Target, a bacterial pyridoxamine 5'-phosphate oxidase N-terminal domain-containing protein: MDLVKIKKFMVLATSKDNRVTARSVSCVVINSKIYFQTDRTFLKYEQIKSNPNVALCVDNFQIEGYAKIKGHPFAEENRNFIEVFKKVHNGSFNAYSHMENEVVIEIEPKFVTAWKYKNGRAFREFLDFRNGRAYRKYYDNSK

Starting minibinder: MSEFDKSLKEFLLDAVKDGNLVLAASYIKIFESRNPDFDDDEDIKKVIKFFKEKNIDYSKYEVK

Backbone model:
């Protein structure tokens, strides 16, 4: 099983001027960074350009990240991306990767929350890359 | 090893123990990216063996 293929789709939240929007993106994970392609005329691109702070949600993960605009999918800098994307998202690759307005977005995770259940109790694990801290928070159901 | 990496390793080992393969894979990739010599760690060696026995490629560049 290829772990890059496991995380094919994530919900991406972007914002500008207090307007928050979210949608599913076809993504790949490479060296702990998250990549997807989009049309530079879309709302999410304009929001990212104005505010590179984004959020992603997938399965039991919540991810706060910092987005960078990386140019066209076929640009030299995106060679790793396009090789993985072609394999994982072949349909989207064939339909869209060649289009003039397509651009790659790189997201560096800054804060990750994973929620878990153990023995019927919920708790969360946190990876705080901003402060270099990783920790757990348990729910106290007695009060 | 930093306190962050110690905690991350604990989270990874617990995920493996609990059979949470997706979480374990995510944590080991993060650990690997932060620790170039990660595969010298005896606990990490066991985790890598665990993934190999399950025929799981947690690295995008190590095709089965």
């Amino acid at each position: 099983m290829d772990l890059v293929k496991i995380k094919k789709f994530m919900v991406l939240a972007t914002s500008k001027d207090n307007r928050v929007t979210a949608r599913s993106v076809s993504c790949v994970v490479i060296n702990s960074k998250i990549y997807f392609q989009t049309d530079r005329t879309f709302l999410k691109y304009e929001q990212i350009k104005s505010n590179p702070n984004v959020a992603l949600c997938v399965d039991n993960f919540q991810i706060e990240g910092y987005a960078k605009i990386k140019g066209h999918p076929f640009a030299e800098e995106n060679r790793n991306f396009i090789e993985v994307f072609k394999k994982v998202h072949n349909g989207s690759f064939n339909a869209y990767s060649h289009m003039e307005n397509e651009v790659v977005i790189e997201i560096e995770p800054k804060f990750v929350t994973a929620w878990k259940y153990k023995n019927g109790r919920a708790f969360r694990e946190f990876l705080d890359f901003r402060n270099g801290r990783a920790y757990r928070k348990y729910y106290d159901n007695s009060k | 090893m930093s306190e962050f990496d110690k905690s991350l390793k604990e989270f990874l080992l617990d995920a493996v123990k609990d059979g949470n393969l997706v979480l374990a894979a995510s944590y080991i990739k993060i650990f690997e990216s932060r620790n170039p010599d990660f595969d010298d760690d005896e606990d990490i060696k066991k985790v890598i063996k665990f993934f190999k026995e399950k025929n799981i490629d947690y690295s995008k560049y190590e095709v089965k």

All structures and binding outcomes here are computed predictions, with no measurements behind them.

## Variant 1

Q: The starting design, our first template, has no reliable pose on the target. Would V22D and I30N, in its second helix, improve binding?

A: Probably not; predicted binding falls. Losing two hydrophobic side chains may matter, but neither design docks clearly enough to tell.

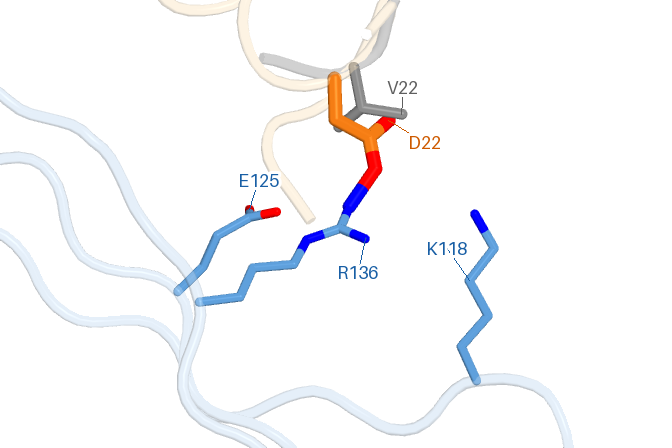
V22D overlaid near target Lys118, Glu125 and Arg136, with the old side chain gray, the new orange and target residues blue. Here and below, any dashes link polar atoms that lie close in one sampled model; the text goes by what most predictions agree on, which may be fewer bonds.

## Variant 2

Q: With F11K in the first helix and K64V at the tail's end, is the binder stronger or weaker?

A: Weaker, by prediction. The pose remains uncertain, so contacts cannot explain why.

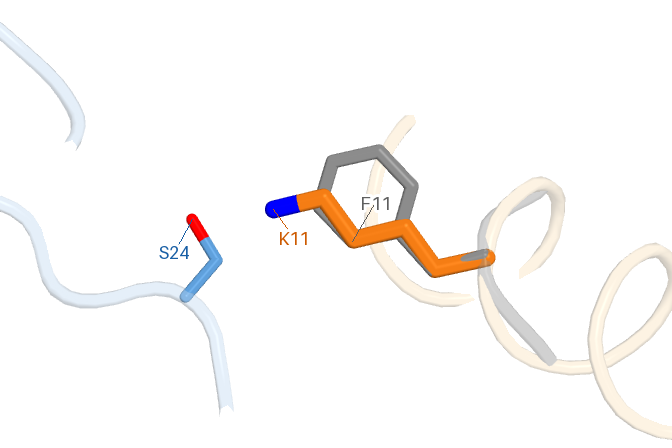
F11K overlaid near target Ser24.

## Variant 3

Q: My budget covers only improvements. Do the binder loop replacements D57G and Y61F qualify?

A: They don't; predicted binding is about flat, still without a dependable pose. The template stays.

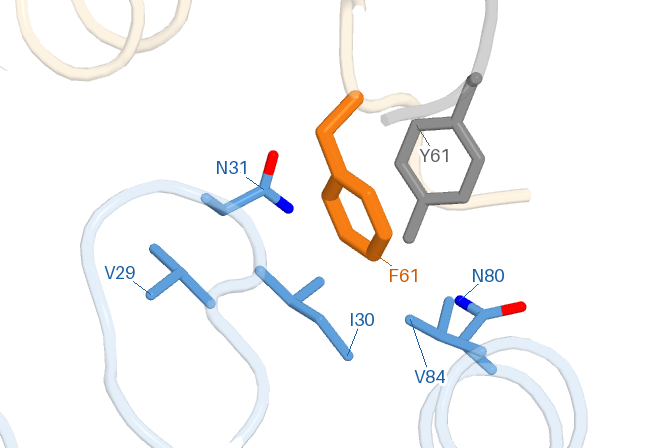
Y61F near target Val29, Ile30 and Asn31.

## Variant 4

Q: Should E62I with K64V, replacing two charged tail residues, count as a gain-of-binding variant?

A: Yes, the predicted gain is large, and this becomes the template. A clear pose appears, with binder Ile62 against target Val29, and binder Val64 against target Phe61, Ile63, Pro109 and Val112. This hydrophobic patch probably suits nonpolar side chains better than charges.

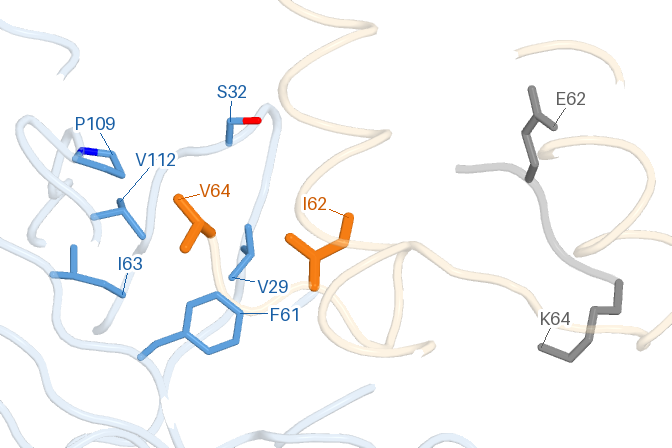
K64V and E62I overlaid near target Val29, Phe61, Ile63, Pro109 and Val112.

## Variant 5

Q: Binder loop residue Asp41 makes no lasting contact, while third-helix Lys54 rests on target Met1. Would D41K with K54N beat the template?

A: Probably not; it is predicted to fall far short. The pose becomes uncertain, which these sparse contacts do little to explain.

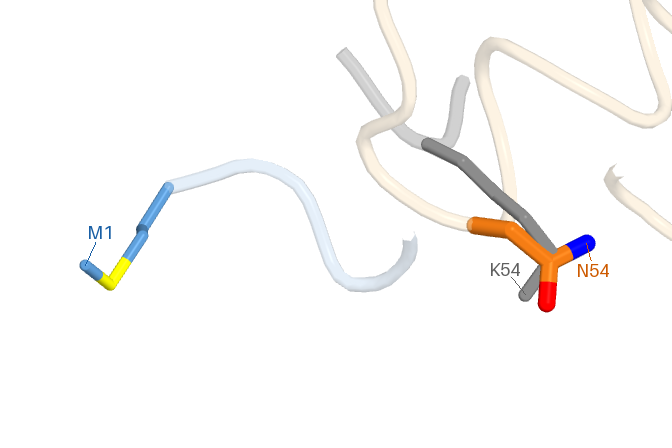
K54N near target Met1.

## Variant 6

Q: First-helix Phe4 lies against target Leu127, Phe129 and Gly132 through Ala134, and binder Ile30 also meets target Phe129. Do F4D and I30D strengthen or weaken binding?

A: They greatly weaken predicted binding, leaving no trustworthy pose. Carboxylates are probably costly to bury against this largely nonpolar surface.

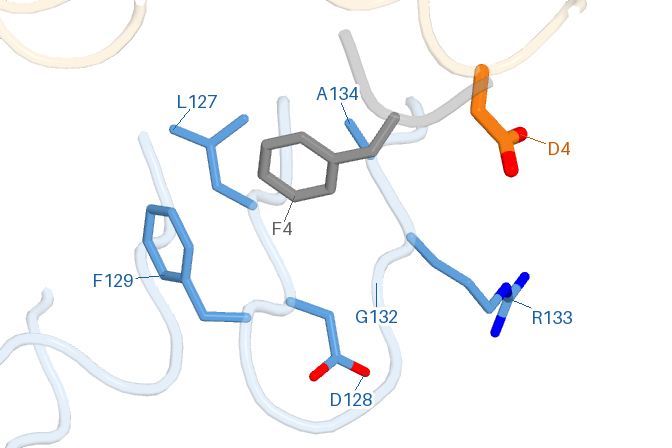
F4D overlaid near target Leu127, Phe129 and Ala134.

## Variant 7

Q: Binder Phe11 covers target Glu125, Leu127 and Ala134 through Arg136, while second-helix Ser33 grazes target Ser32. Does F11I with S33F merit my budget?

A: It doesn't; predicted binding drops sharply and docking is unresolved. Isoleucine may cover less than the ring did, or the new phenylalanine may crowd the interface.

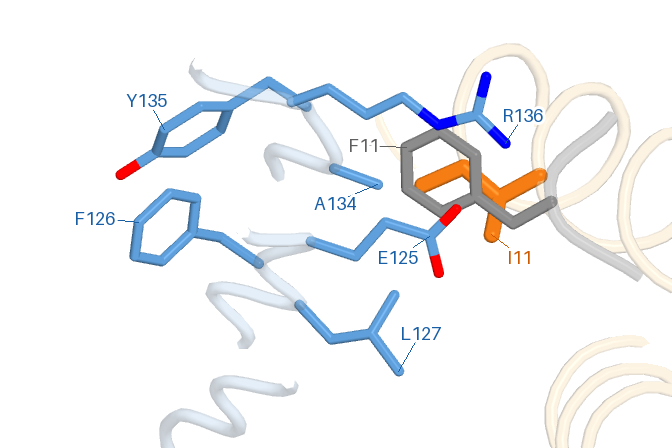
F11I near target Glu125, Leu127 and Arg136.

## Variant 8

Q: First-helix Ala15 brushes target Lys116. Second-helix Tyr27 hydrogen-bonds to target Glu125 and leans on target Leu127. Is A15L with Y27Q a gain?

A: No, a large loss is predicted, with no settled pose. Glutamine can hydrogen-bond but probably cannot match the ring's packing, and leucine's bulk may also interfere.

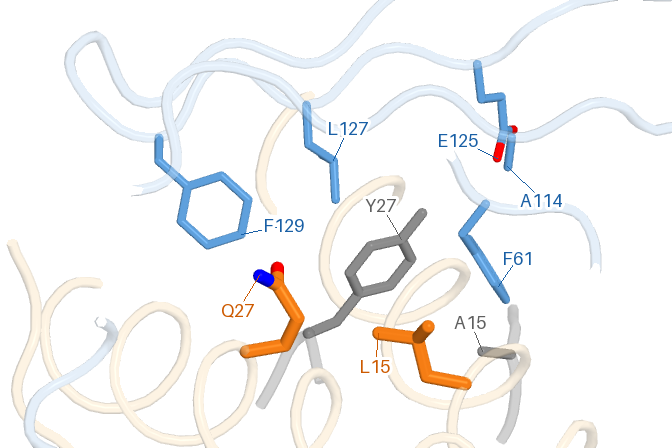
Y27Q and A15L near target Ala114, Glu125 and Leu127.

## Variant 9

Q: Binder Phe4 and Phe11 both touch target Leu127 and Ala134. If built, would F4I with F11V outperform the template?

A: Probably not; modelled binding is far worse and the placement unreliable. Both replacements are hydrophobic, suggesting that size or shape matters at one or both positions.

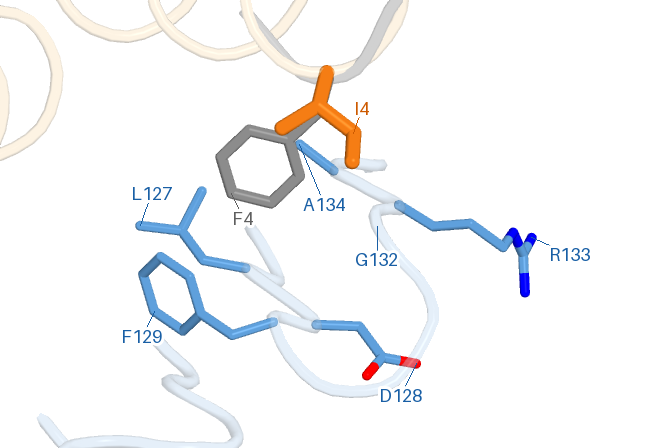
F4I overlaid near target Leu127, Phe129 and Ala134.

## Variant 10

Q: First-helix Ser7 hydrogen-bonds to the backbone of target Ala134, and binder Tyr27 to target Glu125. Would S7I with Y27A bind more strongly or more weakly?

A: Far more weakly, by prediction, with no clear pose. Neither new side chain can hydrogen-bond, and losing the ring may add to the cost.

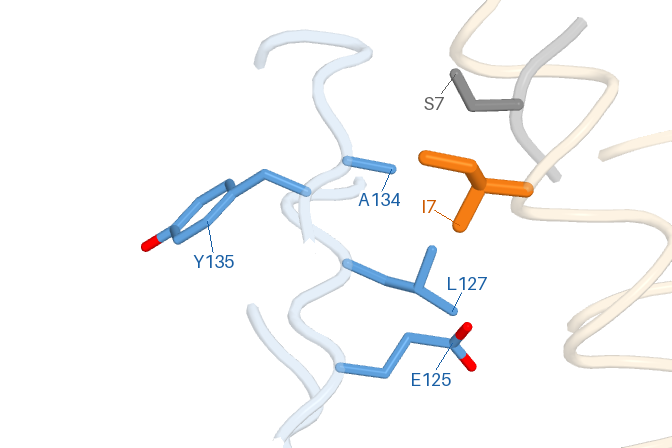
S7I near target Leu127, Ala134 and Tyr135.

## Variant 11

Q: Binder Tyr27 contacts target Glu125 and Leu127, while tail residue Val63 meets target Val58 and Phe61. Is Y27K with V63M worth funding?

A: No; expected binding falls steeply and the pose is uncertain. Lysine could complement the glutamate yet may pack poorly, and methionine may not fit valine's place.

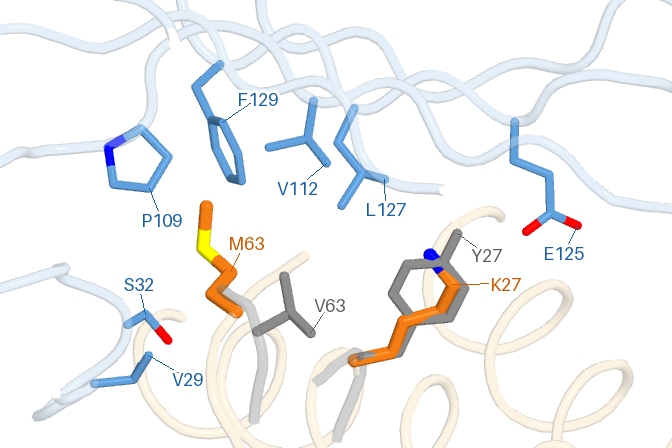
V63M and Y27K overlaid near target Val29, Val112, Glu125 and Leu127.

## Variant 12

Q: Second-helix Arg34 skims target Phe129, and binder Ile62 sits on target Val29. Does R34K with I62V gain binding?

A: No, the prediction is roughly neutral, so the template stays. Binder Val62 keeps the Val29 contact, binder Lys34 finds no stable partner, and binder Val22 gains target Phe61. Both replacements conserve their chemistry, which probably explains the tolerance.

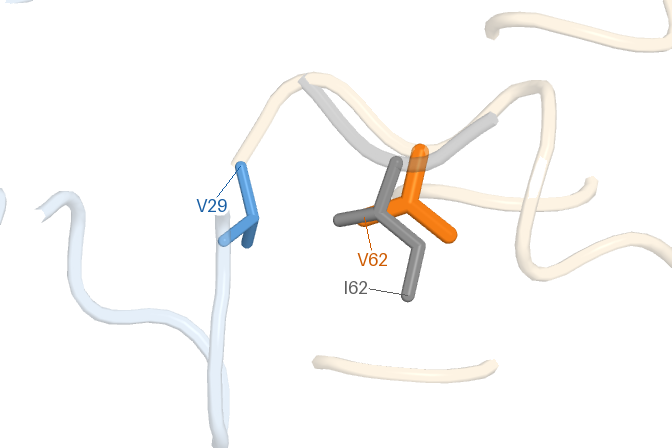
I62V near target Val29.

## Variant 13

Q: In the binder's second helix, Leu23 touches target Phe61 and Lys116, while Lys29 just reaches target Ser32. Would L23V with K29H beat the template?

A: Most likely, yes; predicted binding improves, making this the template. Binder His29 nestles against target Ser32 and hydrogen-bonds to its backbone, while binder Val23 keeps only Phe61. The new bond may outweigh the losses, which include binder Glu10's salt bridge to target Arg136 and binder Phe11's contact with target Leu127, but neither replacement is tested alone.

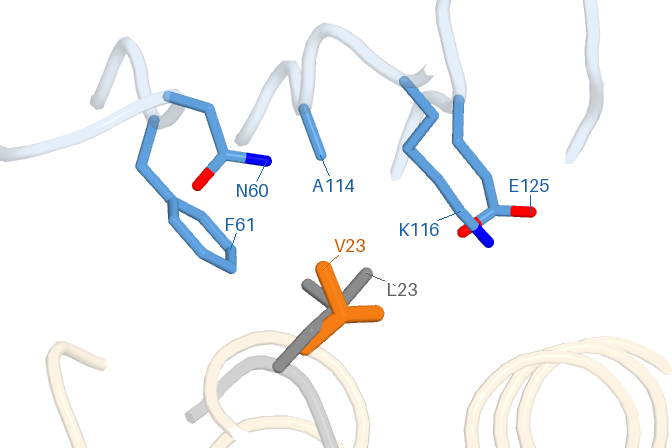
L23V near target Phe61, Ala114 and Lys116.

## Variant 14

Q: Binder Phe4 lies across target Leu127, Phe129 and Gly132 through Ala134, and first-helix Asp14 forms a salt bridge with target Arg136. Is F4L with D14L stronger or weaker?

A: Much weaker, as modelled. Binder Leu4 misses target Leu127 and Ala134, and binder Leu14 only grazes the arginine. Reduced packing and the missing bridge probably outweigh gains elsewhere, including a backbone hydrogen bond between binder Lys60 and target Ile6.

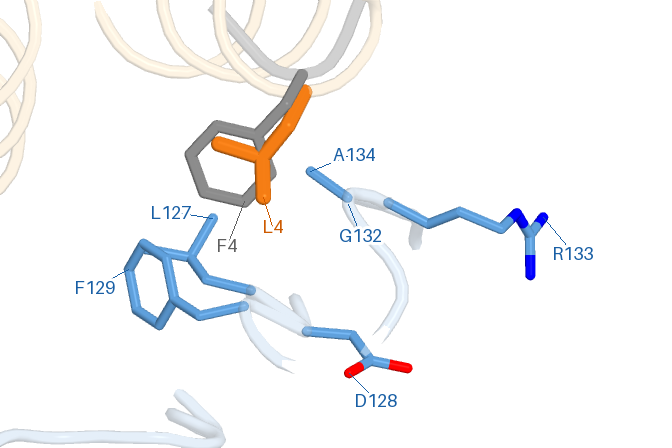
F4L near target Leu127, Phe129 and Ala134.

## Variant 15

Q: Binder Phe11 rests on target Glu125 and Ala134 through Arg136, and binder Arg34 lightly touches target Phe129. Does F11K with R34E qualify for my budget?

A: It doesn't; predicted binding drops heavily, without a credible pose. Losing the ring is a plausible cause, though the charge reversal may contribute.

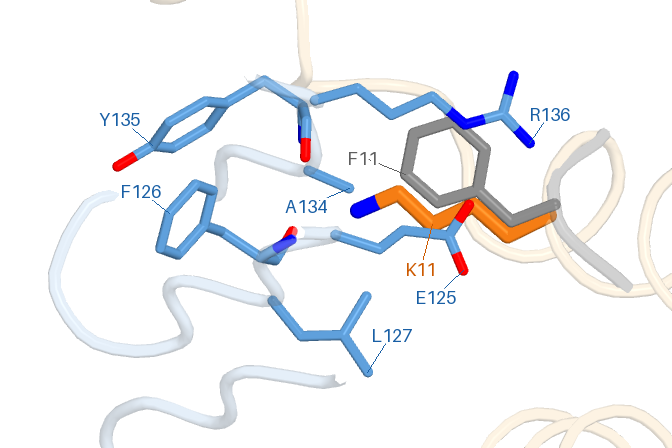
F11K overlaid near target Glu125, Tyr135 and Arg136.

## Variant 16

Q: Second-helix Val23 and Ser26 both contact target Phe61. Should V23L with S26F count as a gain?

A: Yes, predicted binding rises, and both replacements are kept. Binder Phe26 reaches target Val29, Ile34, Phe61, Ile63, Pro109 and Val112, while the restored Leu23 meets target Phe61 and Ala114. Filling this hydrophobic patch probably helps, though the two effects are not separated.

The pose also shifts. Binder Glu10 regains target Arg136, and binder Phe11 regains target Leu127 and adds a backbone hydrogen bond to target Lys116. Binder Asp18 loses its salt bridge to target Lys118, and binder His29 its hydrogen bond.

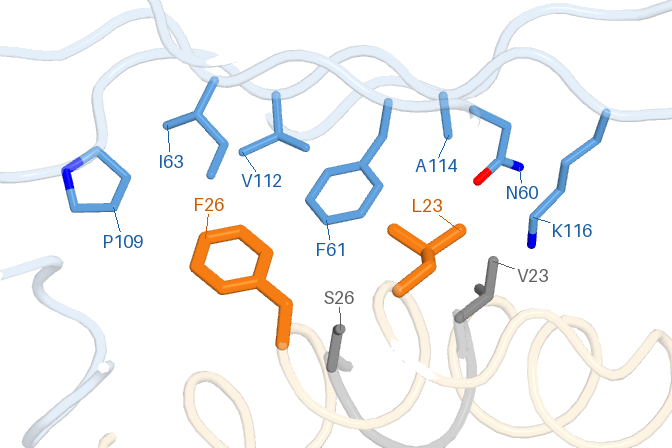
S26F and V23L near target Phe61, Ile63, Pro109, Val112 and Ala114.

## What the target wants

Variant 16 is the best overall, predicted to bind far better than the start. It carries S26F, K29H, E62I and K64V: MSEFDKSLKEFLLDAVKDGNLVLAAFYIHIFESRNPDFDDDEDIKKVIKFFKEKNIDYSKYIVV

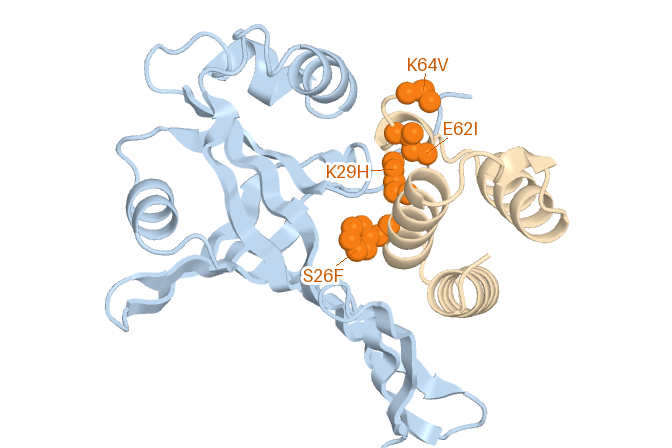
The final complex, with the target pale blue, the binder pale orange and side chains differing from the start as orange spheres.

The predictions favor hydrophobic cover for the patch around target Val29, Phe61 and Val112. Nonpolar residues at binder positions 62 and 64 supply it first. In the final pose, binder Phe26 covers that patch instead, with Val22 and Leu23 alongside.

They also favor aromatic rings at binder positions 4, 11 and 27, around target Leu127, with Tyr27 hydrogen-bonding to target Glu125. Acidic side chains at binder positions 10 and 14 complement target Arg136, and the latter also pairs with target Lys118.

Although the evidence comes from paired replacements, the predictions argue against exchanging those rings for smaller or charged side chains, or giving up the polar contacts of binder Ser7 and Asp14.